Researcher: What is the target, and where does this antibody Fv meet it?

Modeller: It is a flavin reductase from Actinoplanes, possibly just one domain, and the site is mostly helical. Every structure and outcome here is computed, with no experimental confirmation.

Researcher: The target sequence is: MDGGHRPKRPEWDCAACGRDWPCDPAREELAADTGGGTTLAVLMWTYLEDFALDAGPGPFAGAFDRFIAWTRGGTRGQ

The starting heavy and light chains are: VH: QVQLQQPGTDLVKPGASVKLSCKASGYTFDFFYFHWVKQRPGQGLEWIGNILLLDREINQNEKFKNKATLTVDKSSSTAYMHLSSLTSEDSAVYYCAILEPLRFYWGQGTTLTVSS VL: DIVMTQSQKFMSTSVGDRVSVTCKASQNVRNVVAWYQQKPGQSPKALIYSASRRHSGVPDRFTGSGSGTDFTLTISDVQSEDLTEYFCEQYLYLPYTFGGGTKLEIK

In silico complex, binder last:
Amino acid sequence: MDGGHRPKRPEWDCAACGRDWPCDPAREELAADTGGGTTLAVLMWTYLEDFALDAGPGPFAGAFDRFIAWTRGGTRGQ
Amino acid sequence: QVQLQQPGTDLVKPGASVKLSCKASGYTFDFFYFHWVKQRPGQGLEWIGNILLLDREINQNEKFKNKATLTVDKSSSTAYMHLSSLTSEDSAVYYCAILEPLRFYWGQGTTLTVSS
Amino acid sequence: DIVMTQSQKFMSTSVGDRVSVTCKASQNVRNVVAWYQQKPGQSPKALIYSASRRHSGVPDRFTGSGSGTDFTLTISDVQSEDLTEYFCEQYLYLPYTFGGGTKLEIK
Repeated sequence: MDGGHRPKRPEWDCAACGRDWPCDPAREELAADTGGGTTLAVLMWTYLEDFALDAGPGPFAGAFDRFIAWTRGGTRGQ
Repeated sequence: QVQLQQPGTDLVKPGASVKLSCKASGYTFDFFYFHWVKQRPGQGLEWIGNILLLDREINQNEKFKNKATLTVDKSSSTAYMHLSSLTSEDSAVYYCAILEPLRFYWGQGTTLTVSS
Repeated sequence: DIVMTQSQKFMSTSVGDRVSVTCKASQNVRNVVAWYQQKPGQSPKALIYSASRRHSGVPDRFTGSGSGTDFTLTISDVQSEDLTEYFCEQYLYLPYTFGGGTKLEIK
């Protein structure tokens, strides 16, 4: 099963499904791999950094929502 | 640019408590953790824990769970670390830091000396 | 806890040389590793984060590489001000952990 949902740089579309990365399957995989919480948030910050490098200056709020905000999921992931 | 401001020194007696402070300024976005790091000569660096400014989420190294208590004052963007039951093992430089990508800033550290 | 091992505590080098400082994590930390420089009496200064990204204002002679468990900080064209201590950190899994440090000394 090697259809990984990974970012295609520099566009950051998902290489598997063509949606904006991180797509829903990618988010699920990243959460499972890290156990969620602070570890997931930190990992997504590293991806946001890579995205910012590729995209250049732009509106931070959109990038924050796309990469970071979803990692603040429910308290059950504590 | 972000700056983290810490008092330079503090001298305390064994058995006492101390509250160390770290004031953040110059940031444009408030989603960041205040991290606390202990450094003793020859012992290297030890991560104590962090606290998120936005919602006060705390993550703490189990080694320090009975030693350190982390709080923040959002209105002044100041983090605090309360150290209790001080012994000579607590003598160290205590740094506050931001350790997220795109930021990575360190305060100048507070040198804490615990002596009779 | 994840152990970050810098196997060489001291390394001798000369101005103008190229030197590599290594760091090994006890388990996979992806690319979530930082490198710090620390001069005596000063706070750590971030050089590299995300294994290979230079922090702002860090000279091009500092490069980071590696992923997973093996990480390297390379200093090309070593300058006299580079003769100090370097340590790595993983900041992916709690608790965050630091390497023991590698001190660069004049040969």

Numbering runs sequentially along each chain. Is the variant with heavy F29R, light R30K and light R53E worth pursuing?

Modeller: No, it is predicted to bind far worse, with no reliable pose. Originally, heavy F29 rests against target F60 and F64, light R30 against target L43, and light R53 forms salt bridges with target E49 and D50. Putting charge on an aromatic patch and an acid beside acids could both hurt. The starting design remains the baseline.

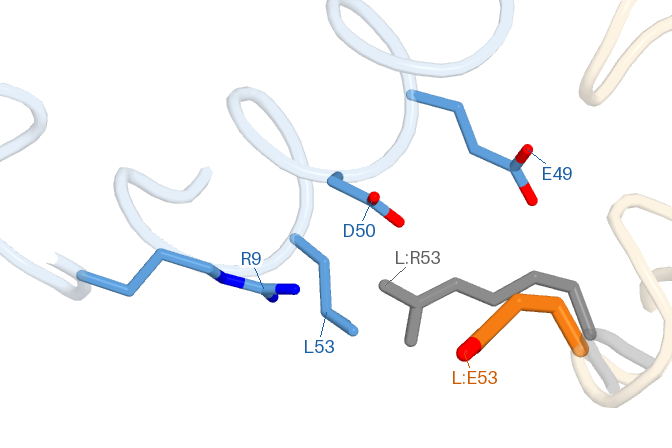
Light R53E is overlaid on the earlier pose near target E49 and D50, with the old side chain gray, the new orange and target residues blue. Dashes in these pictures mark polar contacts in a single prediction; only those that persist from model to model count as bonds in the text.

Researcher: Should heavy Y33F, heavy P101S and light V32P together bind worse than the baseline?

Modeller: No, they are expected to bind far better, and all three carry forward. Without its hydroxyl, heavy F33 settles against target T38, which tyrosine only grazed. Heavy S101 keeps target W45 but releases T46, while light P32 touches target V42 as well as T46. Elsewhere, heavy E57 gains a hydrogen bond to the target's T38 backbone, though light R53 loses its bridge to target D50. A closer fit seems plausible, but no single substitution can take the credit.

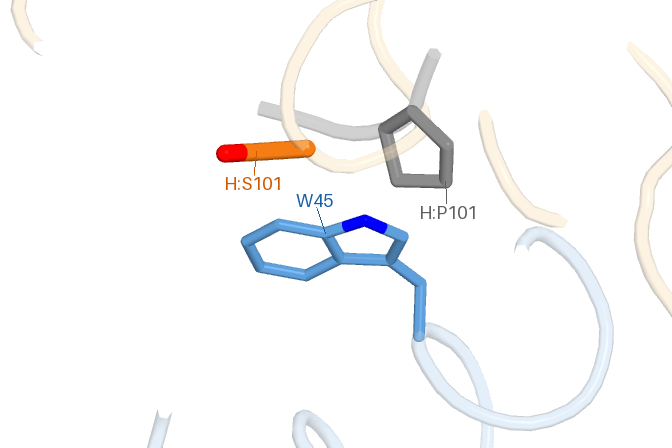
Heavy P101S is shown by target W45, with the old binder overlaid on the new pose.

Researcher: Explain what heavy L102I does to binding.

Modeller: It leaves predicted binding about unchanged. Both isomers at this CDR-H3 position lie against target W45, T46 and E49, so the branch point seems unimportant. The baseline keeps leucine.

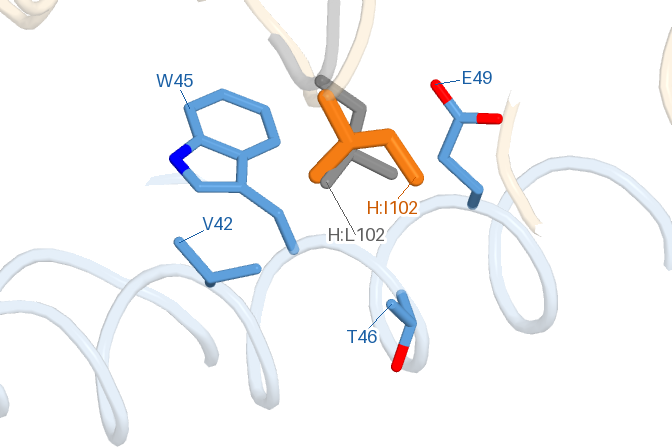
Heavy L102I is shown with target V42, W45, T46 and E49.

Researcher: Do heavy L52Q, heavy L99W and light N31E together weaken binding?

Modeller: Yes, greatly in the prediction, which gives no dependable pose. In the baseline, heavy L52 leans on target R72, heavy L99 grazes target V42, and light N31 meets target T46. Tryptophan might crowd the interface and the others might spoil packing. None is kept.

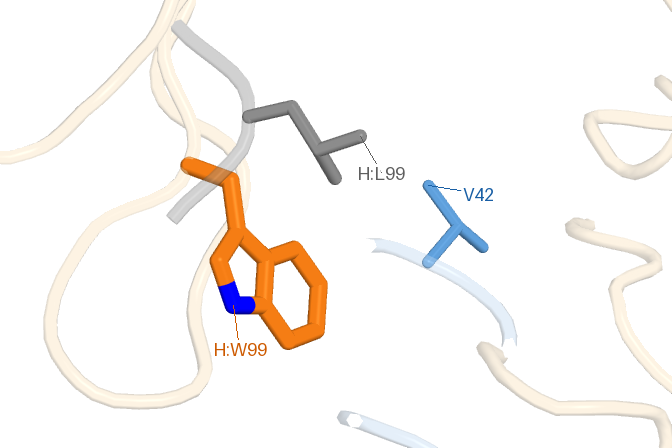
Heavy L99W is overlaid on the earlier pose near target V42.

Researcher: Would heavy F31L compromise the hold on the target?

Modeller: Yes, the modelled hold loosens, so phenylalanine stays. This CDR-H1 ring touches target A41, F64, I68 and R72. Leucine retains the last three but misses A41, suggesting that it underfills a largely hydrophobic patch.

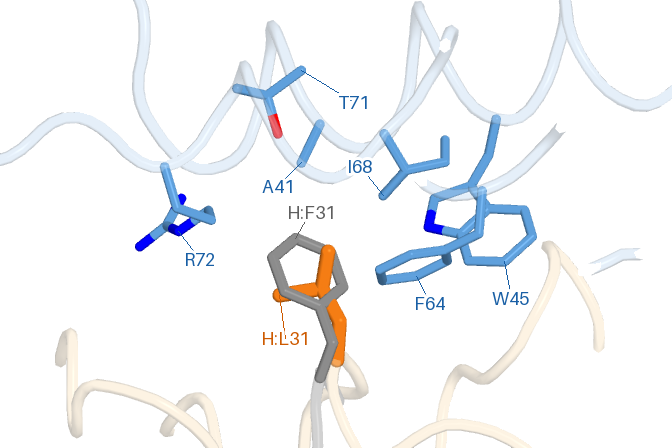
Heavy F31L is shown with target A41, W45, F64, I68 and R72.

Researcher: Is the variant with heavy N59K, light L92A and light L94Q an improvement?

Modeller: No, it is a large predicted regression, without a trustworthy pose, and is dropped. Heavy N59 hydrogen bonds to target T38, light L92 covers target T39, V42 and L43, and light L94 only brushes the site. Lysine may forfeit that bond, and alanine offers much less hydrophobic surface.

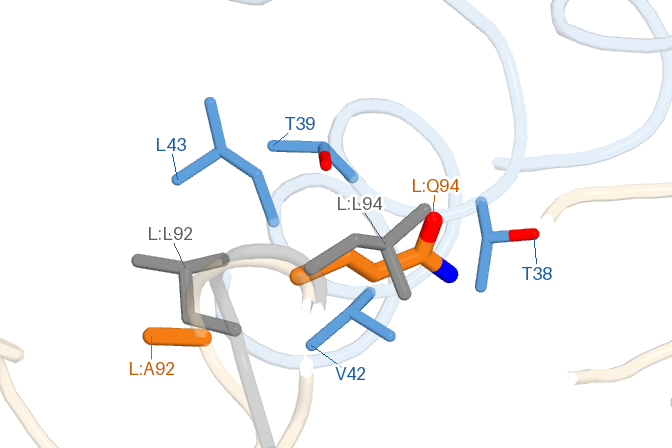
Light L92A and L94Q are shown with target T38, T39, V42 and L43.

Researcher: Is light Y91G worth pursuing?

Modeller: No, computed binding is far worse and the pose uncertain, so tyrosine stays. It only skims target V42, so direct contacts don't explain the loss. The ring may support CDR-L3, which glycine could make too flexible.

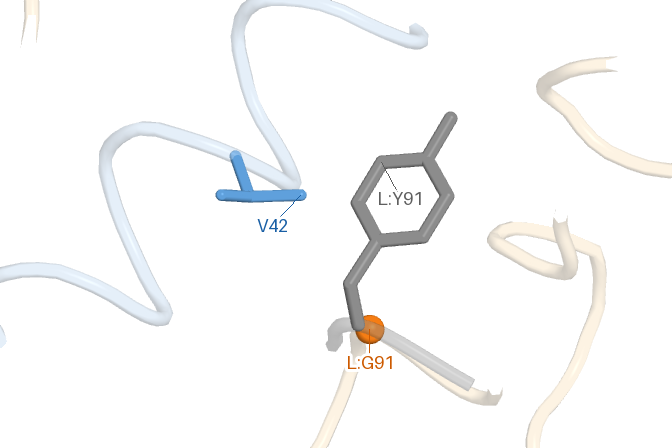
Light Y91G is overlaid on the earlier pose near target V42.

Researcher: In deciding what to keep, should we expect light Y93W to bind worse?

Modeller: No, it is predicted to bind better and joins the baseline. Tyrosine in this CDR-L3 position contacts target T39; tryptophan also reaches T34, probably thanks to its broader ring system. Elsewhere, heavy F29 regains target F60, and light R53 its bridge to target D50.

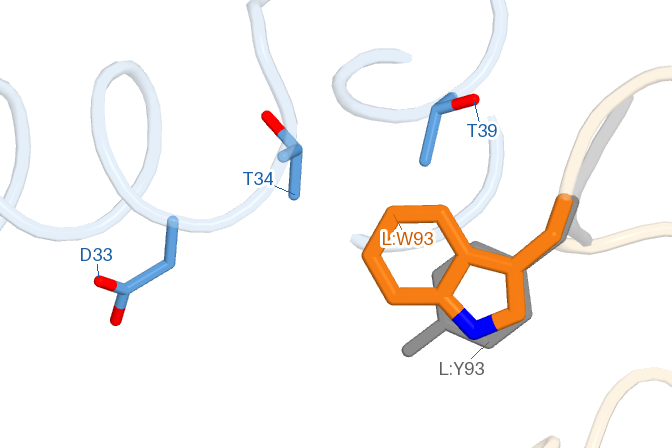
Light Y93W is shown with target D33, T34 and T39.

Researcher: Explain what heavy D55W, light R53N and light L92T do together.

Modeller: They severely impair predicted binding and are discarded. No convincing pose emerges, but the substitutions remove the charges pairing heavy D55 with target R72 and light R53 with target E49 and D50. Threonine at light 92 may also cover target T39 and L43 less well.

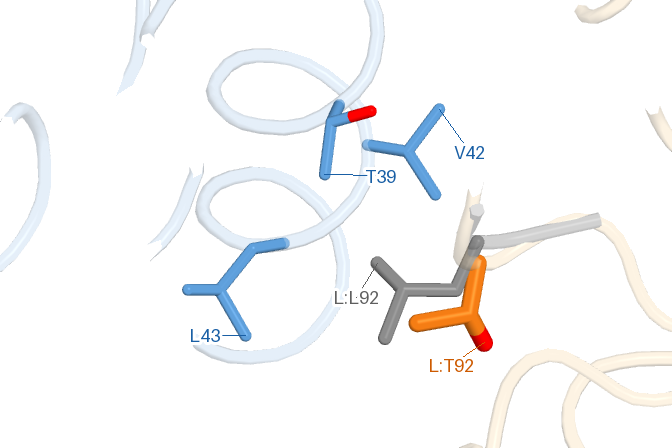
Light L92T is overlaid on the earlier pose near target T39, V42 and L43.

Researcher: Does combining heavy F29M, light P32L and light Y96A weaken binding?

Modeller: Yes, modelled binding weakens, and the baseline stands. Heavy M29 still meets target F60 and F64, and light L32 still meets target V42 and T46. Light A96 loses tyrosine's faint touch on target T38 and V42, and light L92 slips off target L43. These small shifts identify no clear cause.

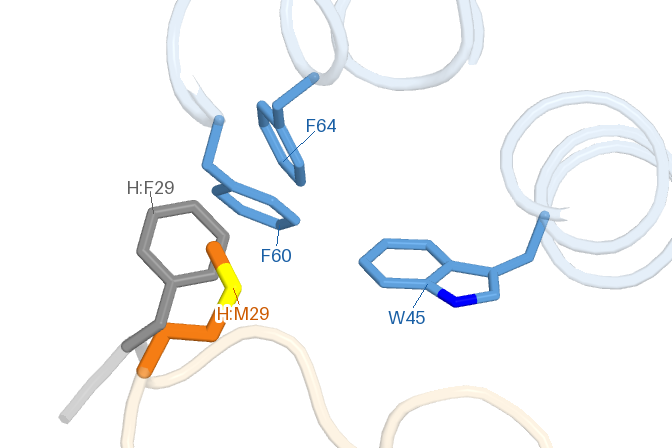
Heavy F29M is shown with target W45, F60 and F64.

Researcher: Would light R30Y, P32L and W93S compromise the hold?

Modeller: Yes, the predicted hold is far weaker, so none carries forward. Light Y30 leaves target L43, and light S93 gives up target T34 and T39, while light L32 keeps proline's partners. Light L92 also loses its packing against target T39 and L43. Uncovering this stretch of helix probably contributes.

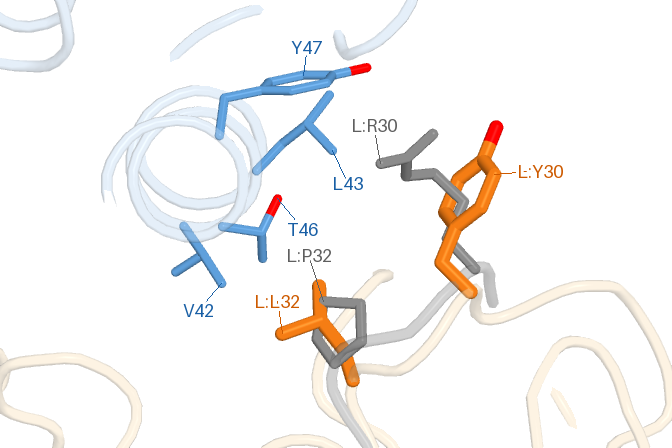
Light P32L and R30Y are shown with target V42, L43, T46 and Y47.

Researcher: Do heavy F31Q, light L92Y and light Y96T represent an improvement?

Modeller: No, a steep computed regression with no credible pose, so the baseline holds. Glutamine puts a polar group where heavy F31 meets target A41, W45, F64, I68 and R72. Light Y92 may be too bulky beside target T39 and L43, while light T96 replaces a ring with only marginal target contact. Their effects cannot be separated.

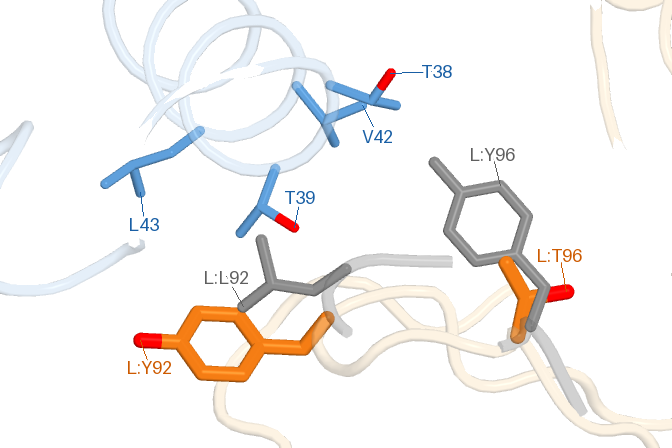
Light L92Y and Y96T are overlaid on the earlier pose near target T38, T39, V42 and L43.

Researcher: Is the variant with heavy F29A, E57Q and L102V worth pursuing?

Modeller: No, it is expected to bind far worse and is set aside. Heavy A29 falls short of target F60 and F64. Neutral heavy Q57 loses glutamate's salt bridge to target R72 and both hydrogen bonds to T38. Heavy V102 keeps leucine's partners, making the other two likelier causes.

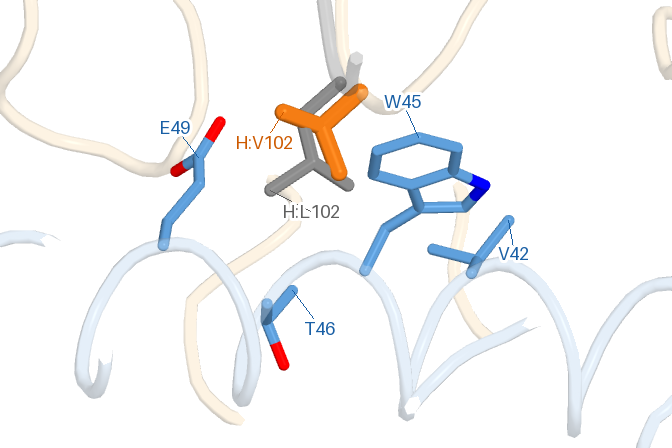
Heavy L102V is shown with target V42, W45, T46 and E49.

Researcher: Should light R53K bind worse than the baseline?

Modeller: No, it is predicted to bind about the same, and arginine stays. Lysine in CDR-L2 preserves the bridge to target E49 while losing D50 and L53, so one charge pair may suffice here.

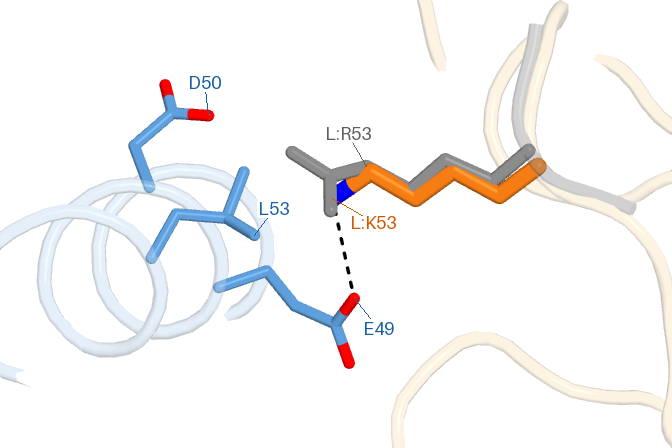
Light R53K is shown with target E49, D50 and L53.

Researcher: Explain what heavy F31L does now that light W93 is present.

Modeller: It again impairs modelled binding and is not kept. Leucine retains target F64, I68 and R72 but loses A41 and W45. Heavy F33 picks up target A41, apparently without replacing what the broad ring provides.

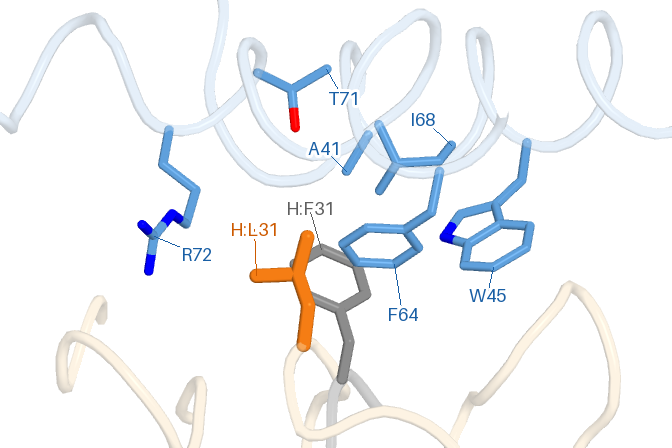
Heavy F31L is shown among target A41, W45, F64, I68 and R72.

Researcher: Does heavy F29M alone weaken binding?

Modeller: No, predicted binding looks unaffected, and the baseline is unchanged. Methionine loses target F60 but keeps F64, so a long hydrophobic side chain seems adequate. This points to light P32L, light Y96A or the combination as the cause of the earlier loss involving heavy F29M.

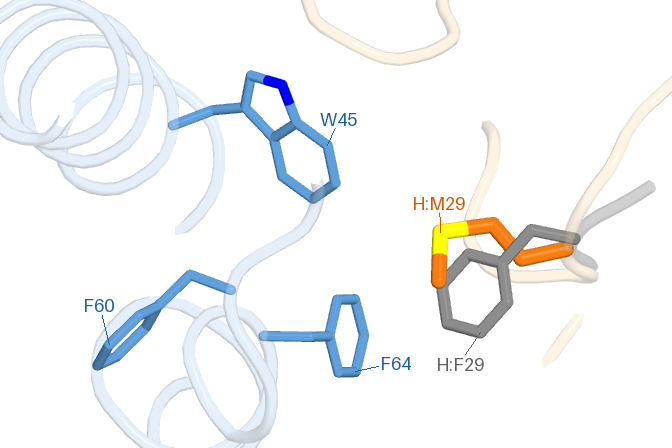
Heavy F29M is shown beside target W45, F60 and F64.

Researcher: Which design comes out best?

Modeller: The one carrying heavy Y33F and P101S with light V32P and Y93W. It is predicted to bind far better than the start, with moderate confidence in its interface: VH: QVQLQQPGTDLVKPGASVKLSCKASGYTFDFFFFHWVKQRPGQGLEWIGNILLLDREINQNEKFKNKATLTVDKSSSTAYMHLSSLTSEDSAVYYCAILESLRFYWGQGTTLTVSS VL: DIVMTQSQKFMSTSVGDRVSVTCKASQNVRNPVAWYQQKPGQSPKALIYSASRRHSGVPDRFTGSGSGTDFTLTISDVQSEDLTEYFCEQYLWLPYTFGGGTKLEIK

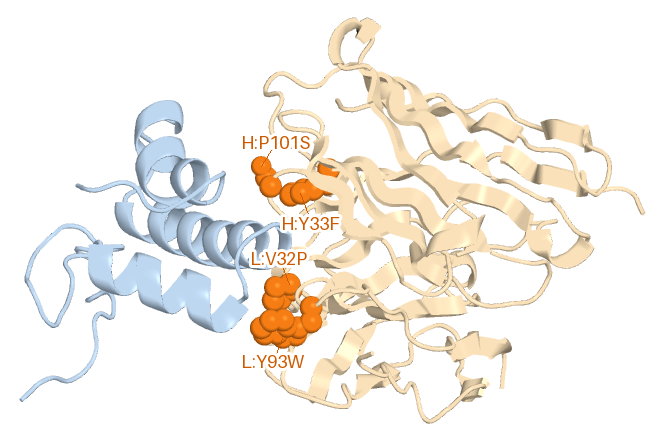
The final complex shows the target in pale blue, the binder in pale orange and side chains changed from the start as orange spheres.

Researcher: What does this target want from a binder?

Modeller: The predictions favor broad aromatic rings in two places: phenylalanine at heavy 31 against target A41, W45, F64 and I68, and tryptophan at light 93 across target T34 and T39. They also favor heavy F33, heavy S101 and light P32 as a set. Heavy 29 accepts phenylalanine or methionine, and heavy 102 leucine or isoleucine.

Around this packing, they favor complementary charges: heavy D55 and E57 facing target R72, and arginine or lysine at light 53 facing target E49. Heavy N59 and light L92 hold target T38 and T39, though support for these and the two acids comes only from contacts and combined substitutions. The predictions argue against removing those charges, swapping hydrophobic contacts for small or polar side chains, and putting glycine at light 91, however little its tyrosine touches the target.